The target is a nucleotidyltransferase family protein from Actinomycetota.

Target sequence: MTSLVDRVRAIAAALDDAAIEWAIGGALALAYATEEPRGTRDIDVNVFVEASDAARVFTALPAGVVYGEADVRAALADDQVRLWWDDTPIDVFFAASPFHLEVATRRRTVPFAGSSIRILAPEDLAVFKAMFDRPKDWVDIDEMAASGTLDRAVCTQRLAVLLGPDDPRVARIAGI

Starting minibinder: MREEVIKSAEATIAAFERRGASEKAKRIIAEIRELLSELRAVPSEEDPEFENLVLQIGYALYKLLRQ

Co-folded model of the target and the binder:
């Protein structure tokens, strides 16, 4: 049985071999940002190429990751897609804007299973969660703020650039 | 994987102890040592508990490195 840890390492190595820049997001990145363990079975990976490159990204992924033409179409339509490695969801997020290139430069390298991986910076993780704007996302943002890992002004500024200064989510993240 | 995780964690701890760890860093080091003791006690790397401990050790090492 291939563990979640083994699958994350395999995806990271495959993307490195293909020279595709990446960062782990989701619950794994959140655990580092809040200093609290998170149970998860999902792997959230950001790839810093446009969705038009989806076929190249999918071809590079480990052989256990299943995909087809419908997944390429979903990536093109949504800038994201869920793939499957057996019972493990692999959520792939594509670079939808120049902002995503800046996100790539801010990635954090963290200890992982005796080696390291790259994760989203806490402020960028918070910004993406604010954009998704689900109740669970705001719980996560509040936890990152409470742990002292967020620069609130940075989060506010970045979200304002993406959504405009009058968007209610900008006011909300400013008040966390 | 077990040996890689232990070796990496012990190397990081040793570096901090040589330079004179702060009281906060000493508490984090104690946490990491407890996690390593638990990891050693899990017989199989296929046990879900093993994976959970590996993840927790990574998180605790990151906390230490920020000291």
């Amino acid at each position: 049985m291939t563990s979640l840890v083994d699958r994350v390492r395999a995806i990271a190595a495959a993307l490195d071999d293909a020279a595709i820049e990446w960062a782990i997001g989701g619950a794994l990145a959140l655990a580092y940002a809040t200093e609290e363990p998170r149970g998860t079975r999902d792997i959230d990976v950001n790839v810093f190429v446009e969705a038009s490159d989806a076929a190249r990204v999918f071809t590079a992924l480990p052989a256990g990751v299943v995909y087809g033409e419908a997944d390429v179409r979903a990536a093109l339509a949504d800038d994201q897609v869920r793939l499957w490695w057996d019972d493990t969801p692999i959520d792939v997020f594509f670079a939808a804007s120049p902002f995503h290139l800046e996100v790539a430069t801010r990635r954090r390298t963290v200890p992982f299973a005796g080696s390291s991986i790259r994760i989203l910076a806490p402020e960028d993780l918070a910004v993406f969660k604010a954009m998704f704007d689900r109740p669970k996302d705001w719980v996560d943002i509040d936890e990152m703020a409470a742990s002292g890992t967020l620069d609130r002004a940075v989060c506010t500024q970045r979200l304002a650039v993406l959504l405009g200064p009058d968007d209610p989510r900008v006011a909300r993240i400013a008040g966390i | 994987m077990r040996e890689e995780v232990i070796k990496s964690a012990e190397a990081t701890i040793a570096a901090f102890e040589r330079r004179g760890a702060s009281e906060k860093a000493k508490r984090i080091i104690a946490e990491i040592r407890e996690l390593l003791s638990e990891l050693r006690a899990v017989p199989s790397e296929e046990d879900p508990e093993f994976e959970n401990l590996v993840l927790q050790i990574g998180y605790a090492l990151y906390k230490l490195l920020r000291q």

All structures and binding outcomes here are computed predictions, not measurements.

Trial 1. Is Y59K/L61A a help, a hindrance, or neither for binding?

Prediction: A large hindrance, so the starting design remains the template, the best design so far. On the binder's third helix, Y59 lies against target A31, Y32, E35 and E36. K59 still hydrogen-bonds to the backbone there but loses target Y32, while A61 keeps leucine's contact with target P111. The salt bridge from binder R66 to target E35 also goes. Lost hydrophobic surface at either position may be responsible.

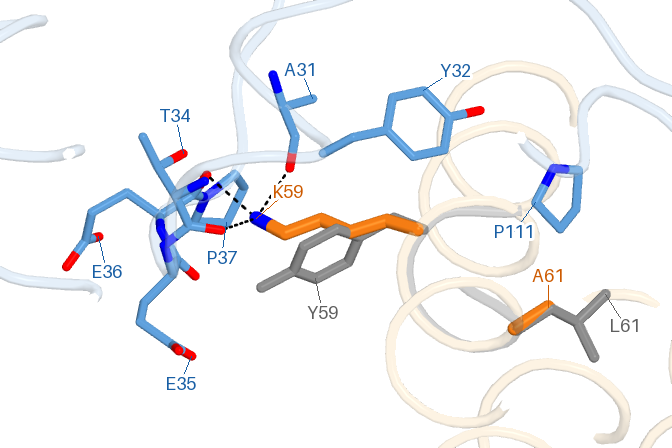
Y59K/L61A near target A31, Y32, E35 and P111, with old side chains gray, new ones orange and target residues blue. The close-ups each come from a single predicted structure, whose polar contacts are dashed; only those that persist from model to model count as bonds in the text.

Trial 2. Is R40K/A41E harmful or helpful?

Prediction: Neither, apparently, and the template stays. Both positions lie on the binder's second helix and make no lasting target contact before or after, which probably explains the tolerance.

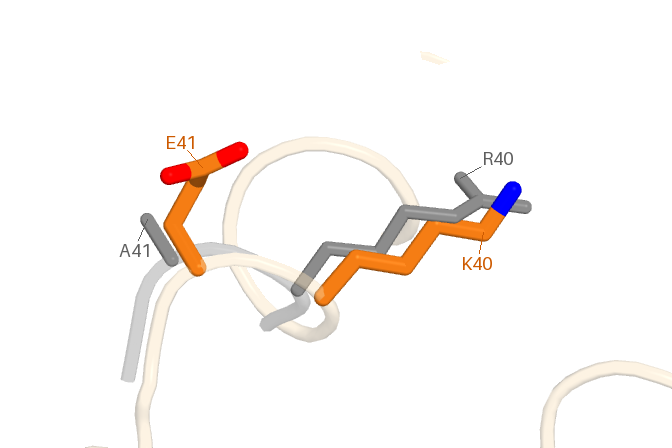
R40K/A41E, with no target residue near enough to draw.

Trial 3. Would S8T/G58L be a gain or a loss for binding?

Prediction: A large loss. In the template, first-helix S8 touches target G114, and third-helix G58 grazes target Y32 and P111. The edited binder cannot be placed reliably, so its contacts are unknown. Leucine may crowd a space that suits glycine, though S8T could contribute.

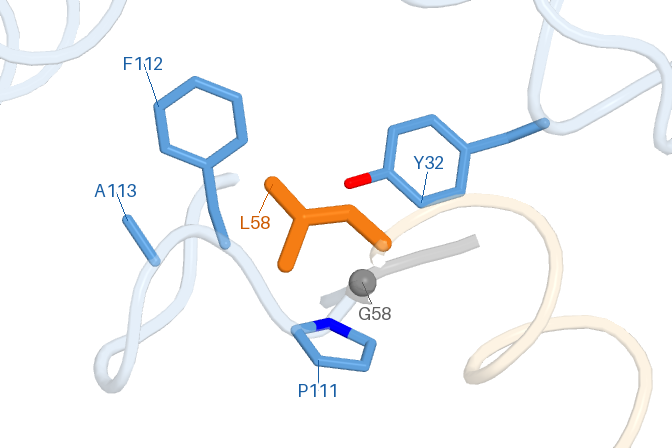
G58L with target Y32, P111, F112 and A113.

Trial 4. Does V5I/L65Y make this a better binder?

Prediction: No, a far worse one. Binder position 5, on the first helix, still meets target A113, and position 65, on the third, still meets target P111. Binder L55, however, loses target V5, suggesting that the added bulk shifts the fit.

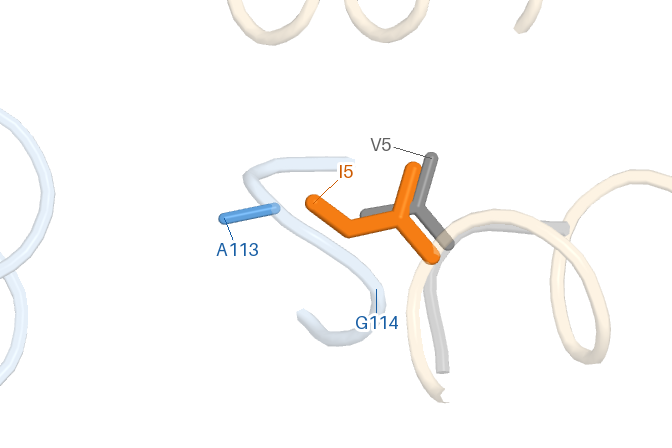
V5I beside target A113 and G114.

Trial 5. Briefly: what does S8D/E51D do to binding?

Prediction: Improves it, and this becomes the template. Binder D8 touches target G114 as serine did. On the third helix, D51 keeps glutamate's hydrogen bonds to target S3 and the backbone of target L4 and V5. A carboxylate suits the exposed backbone amides at the start of a helix, and the shorter aspartate may hold it there more steadily. Either edit could account for the gain.

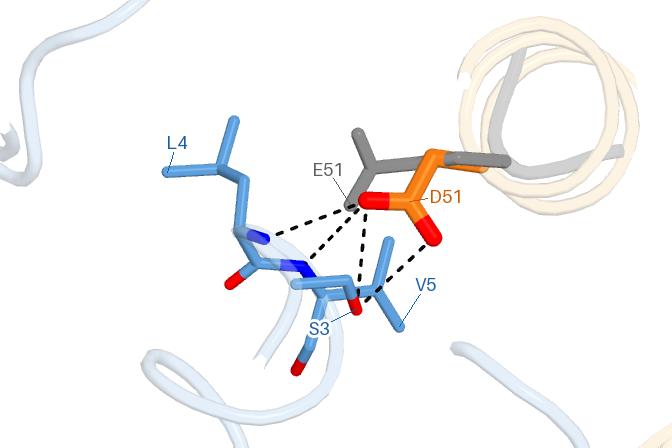
E51D beside target S3, L4 and V5.

Trial 6. Does M1I/D51Y turn the template into a better or a worse binder?

Prediction: A far worse binder. Y51 rests against target L4, V5 and T40 but makes none of aspartate's hydrogen bonds, a likely cost. At the binder's N-terminus, I1 keeps target V5 and adds target R9. Other contacts shift too, bringing binder E45 near the like-charged target D6.

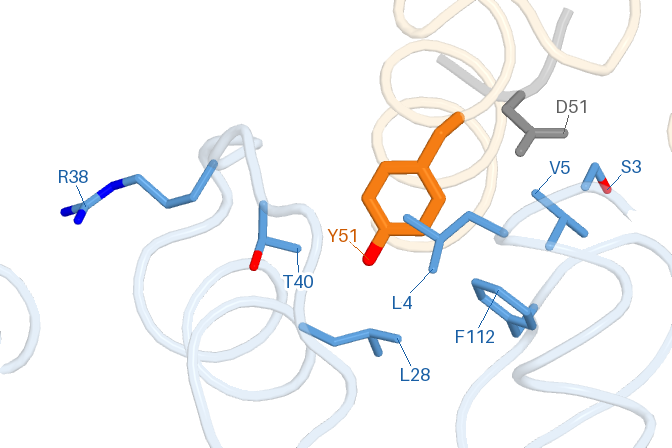
D51Y with target S3, L4, V5 and T40.

Trial 7. What is the verdict on M1I/Y59W: a help, a hindrance, or neither?

Prediction: A hindrance. In the current template, Y59 contacts target A31, Y32 and P37. W59 keeps these and adds target E36, while binder position 1 trades target V5 for R9. The contacts do not clearly explain the decline, though tryptophan may be too bulky.

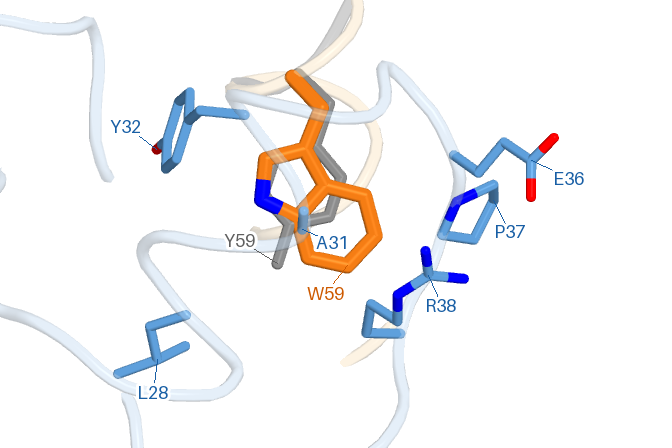
Y59W among target A31, Y32, E36 and P37.

Trial 8. Is D51T/K63L harmful or helpful?

Prediction: Very harmful, apparently. Binder T51 only brushes target S3 and V5, without aspartate's hydrogen bonds. On the third helix, L63 still touches target E35 but lacks lysine's complementary charge. Both could matter, and the result fits a need for a carboxylate at binder position 51.

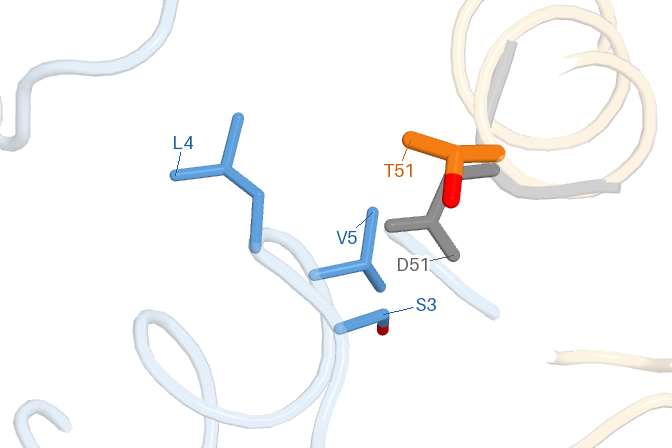
D51T beside target S3, L4 and V5.

Trial 9. Would K7A/Y59I be a gain or a loss for binding?

Prediction: A gain, and both edits join S8D/E51D in the template. Binder I59 keeps tyrosine's contacts with target A31, Y32 and P37 and adds target E35, while binder M1 picks up target D6. First-helix position 7 has no lasting target contact either way. A compact hydrophobic side chain at 59 is therefore the likelier cause, although it is not tested alone.

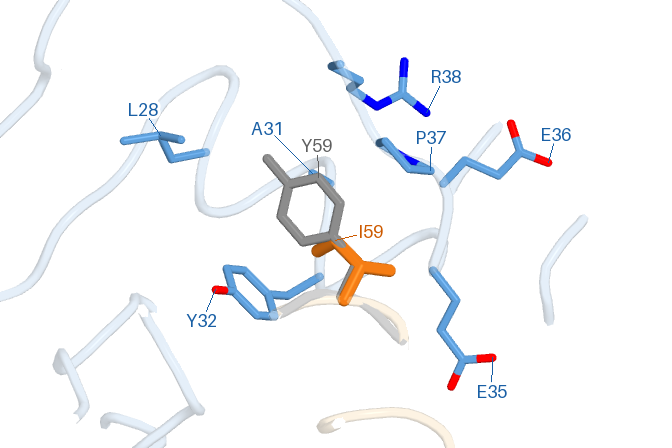
Y59I among target A31, Y32, E35 and P37.

Trial 10. Does L65I/R66G make the template a better binder?

Prediction: No, it is about the same, and the template stays. Binder I65 meets target P111 as leucine did. Next to it, G66 gives up arginine's salt bridge with target E35 but also removes a positive charge near target R108. These effects may cancel.

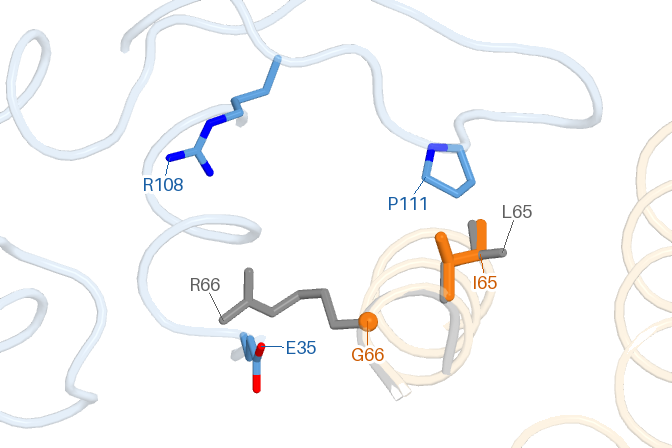
L65I/R66G with target E35, R108 and P111.

Trial 11. Briefly: how does V5F/G58D affect binding?

Prediction: Impairs it. Where G58 only skimmed the target, D58 presses against target P111 and F112 and hydrogen-bonds to the backbone of target A113. Binder F5 keeps valine's contact with that alanine. However, binder E4 loses its salt bridge with target R9, and binder M1 and V54 lose target D6 and V5, respectively. The larger side chains may push the binder out of position.

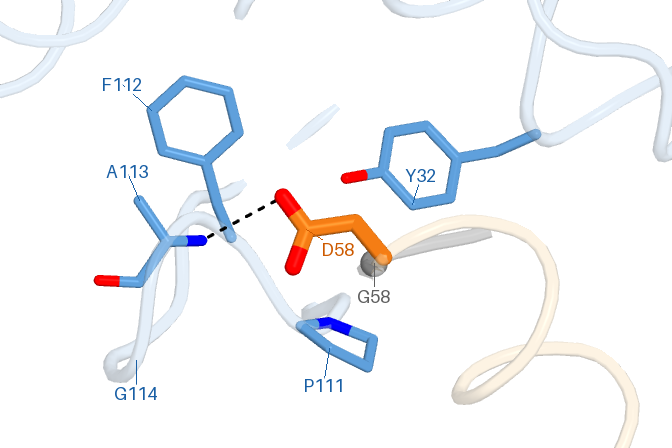
G58D with target Y32, P111, F112 and A113.

Trial 12. Does V54K/Q56I give a better or a worse binder?

Prediction: A worse binder. Both third-helix positions keep their partners, target V5 and A113 for 54 and target P37 for 56, while binder M1 loses target V5. Lysine's charge may sit poorly against nonpolar neighbours, though Q56I cannot be excluded.

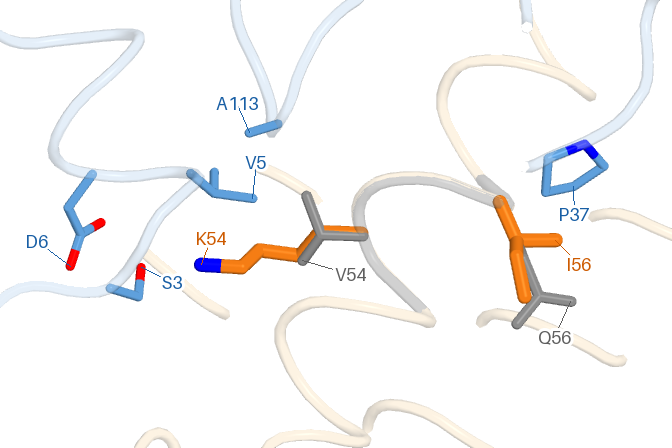
V54K/Q56I near target V5, P37 and A113.

Trial 13. Is D8S/I59Y a help, a hindrance, or neither?

Prediction: A large hindrance. Both edits restore starting residues. Binder S8 still touches target G114, but Y59 lacks isoleucine's contact with target E35, and binder M1 loses target D6. This supports keeping D8 and I59 without separating their contributions.

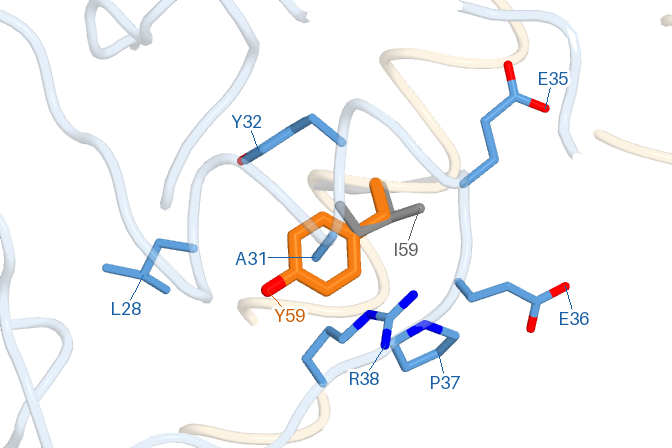
I59Y among target A31, Y32, E35 and P37.

Trial 14. Is E46W/I59F harmful or helpful?

Prediction: Harmful, apparently. In a binder loop, W46 settles against target M1, which glutamate hardly reached. Binder F59 keeps target A31, Y32 and P37 but loses target E35, and binder M1 again loses target D6. Isoleucine seems to fit better than an aromatic ring, though E46W may share the cost.

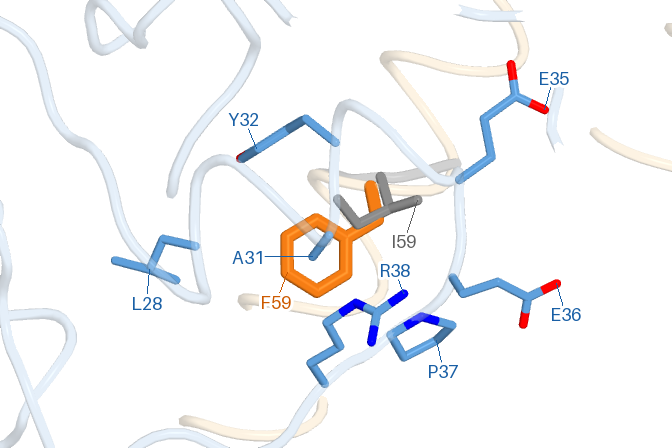
I59F among target A31, Y32, E35 and P37.

Trial 15. Would E4D/E46D be a gain or a loss for binding?

Prediction: Neither one, so the template stays. First-helix D4 loses glutamate's salt bridge with target R9 and only grazes target G114. Binder D46 gives up a faint contact with target M1, and binder M1 loses target D6. None of these contacts appears essential.

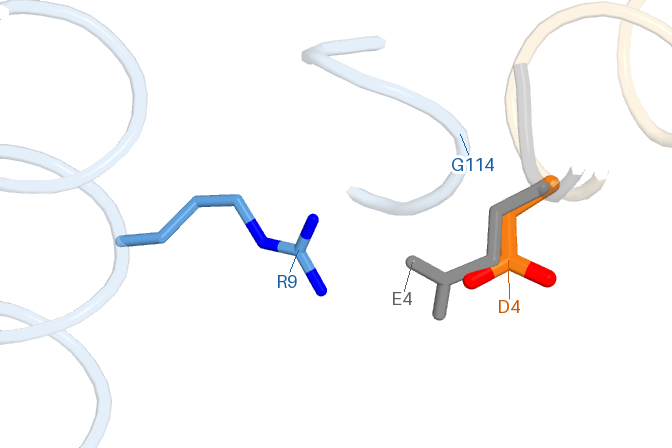
E4D near target R9 and G114.

The best design overall comes from trial 9 and carries K7A/S8D/E51D/Y59I. It is predicted to bind far better than the start, with a confidently modelled interface.

Final sequence: MREEVIADAEATIAAFERRGASEKAKRIIAEIRELLSELRAVPSEEDPEFDNLVLQIGIALYKLLRQ

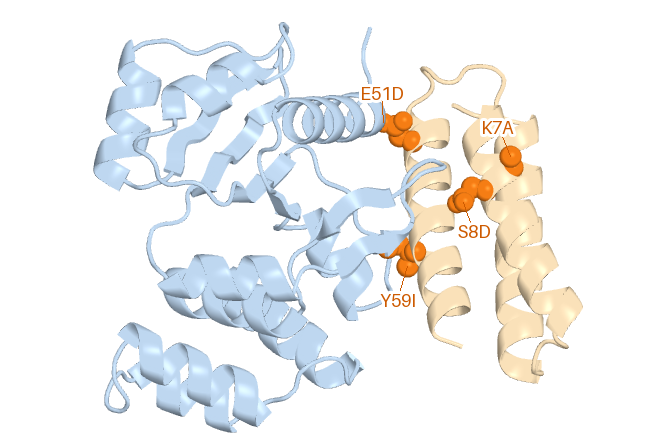
The final complex, with the target pale blue, the binder pale orange and side chains that differ from the start as orange spheres.

The predictions favor an interface carried by the binder's third helix, supported by the first. They favor aspartate at binder position 51, hydrogen-bonding to target S3 and the backbone of target L4 and V5, and a compact hydrophobic isoleucine at 59, against target A31, Y32 and P37. Binder D8, beside target G114, belongs to the favored combination. Binder V5, V54, L55, L61, Y62 and L65 cover the largely nonpolar surface formed by target V5, Y32 and V110 through A113.

Because every edit is tested in a pair, advice on single positions is inferred. The predictions disfavor designs that remove the binder's carboxylate at 51, put lysine or an aromatic ring at 59, put lysine at 54, replace G58, or add bulk at 5 and 65. They tolerate the edits tried on the second helix and the loss of the salt bridge from either binder E4 or R66.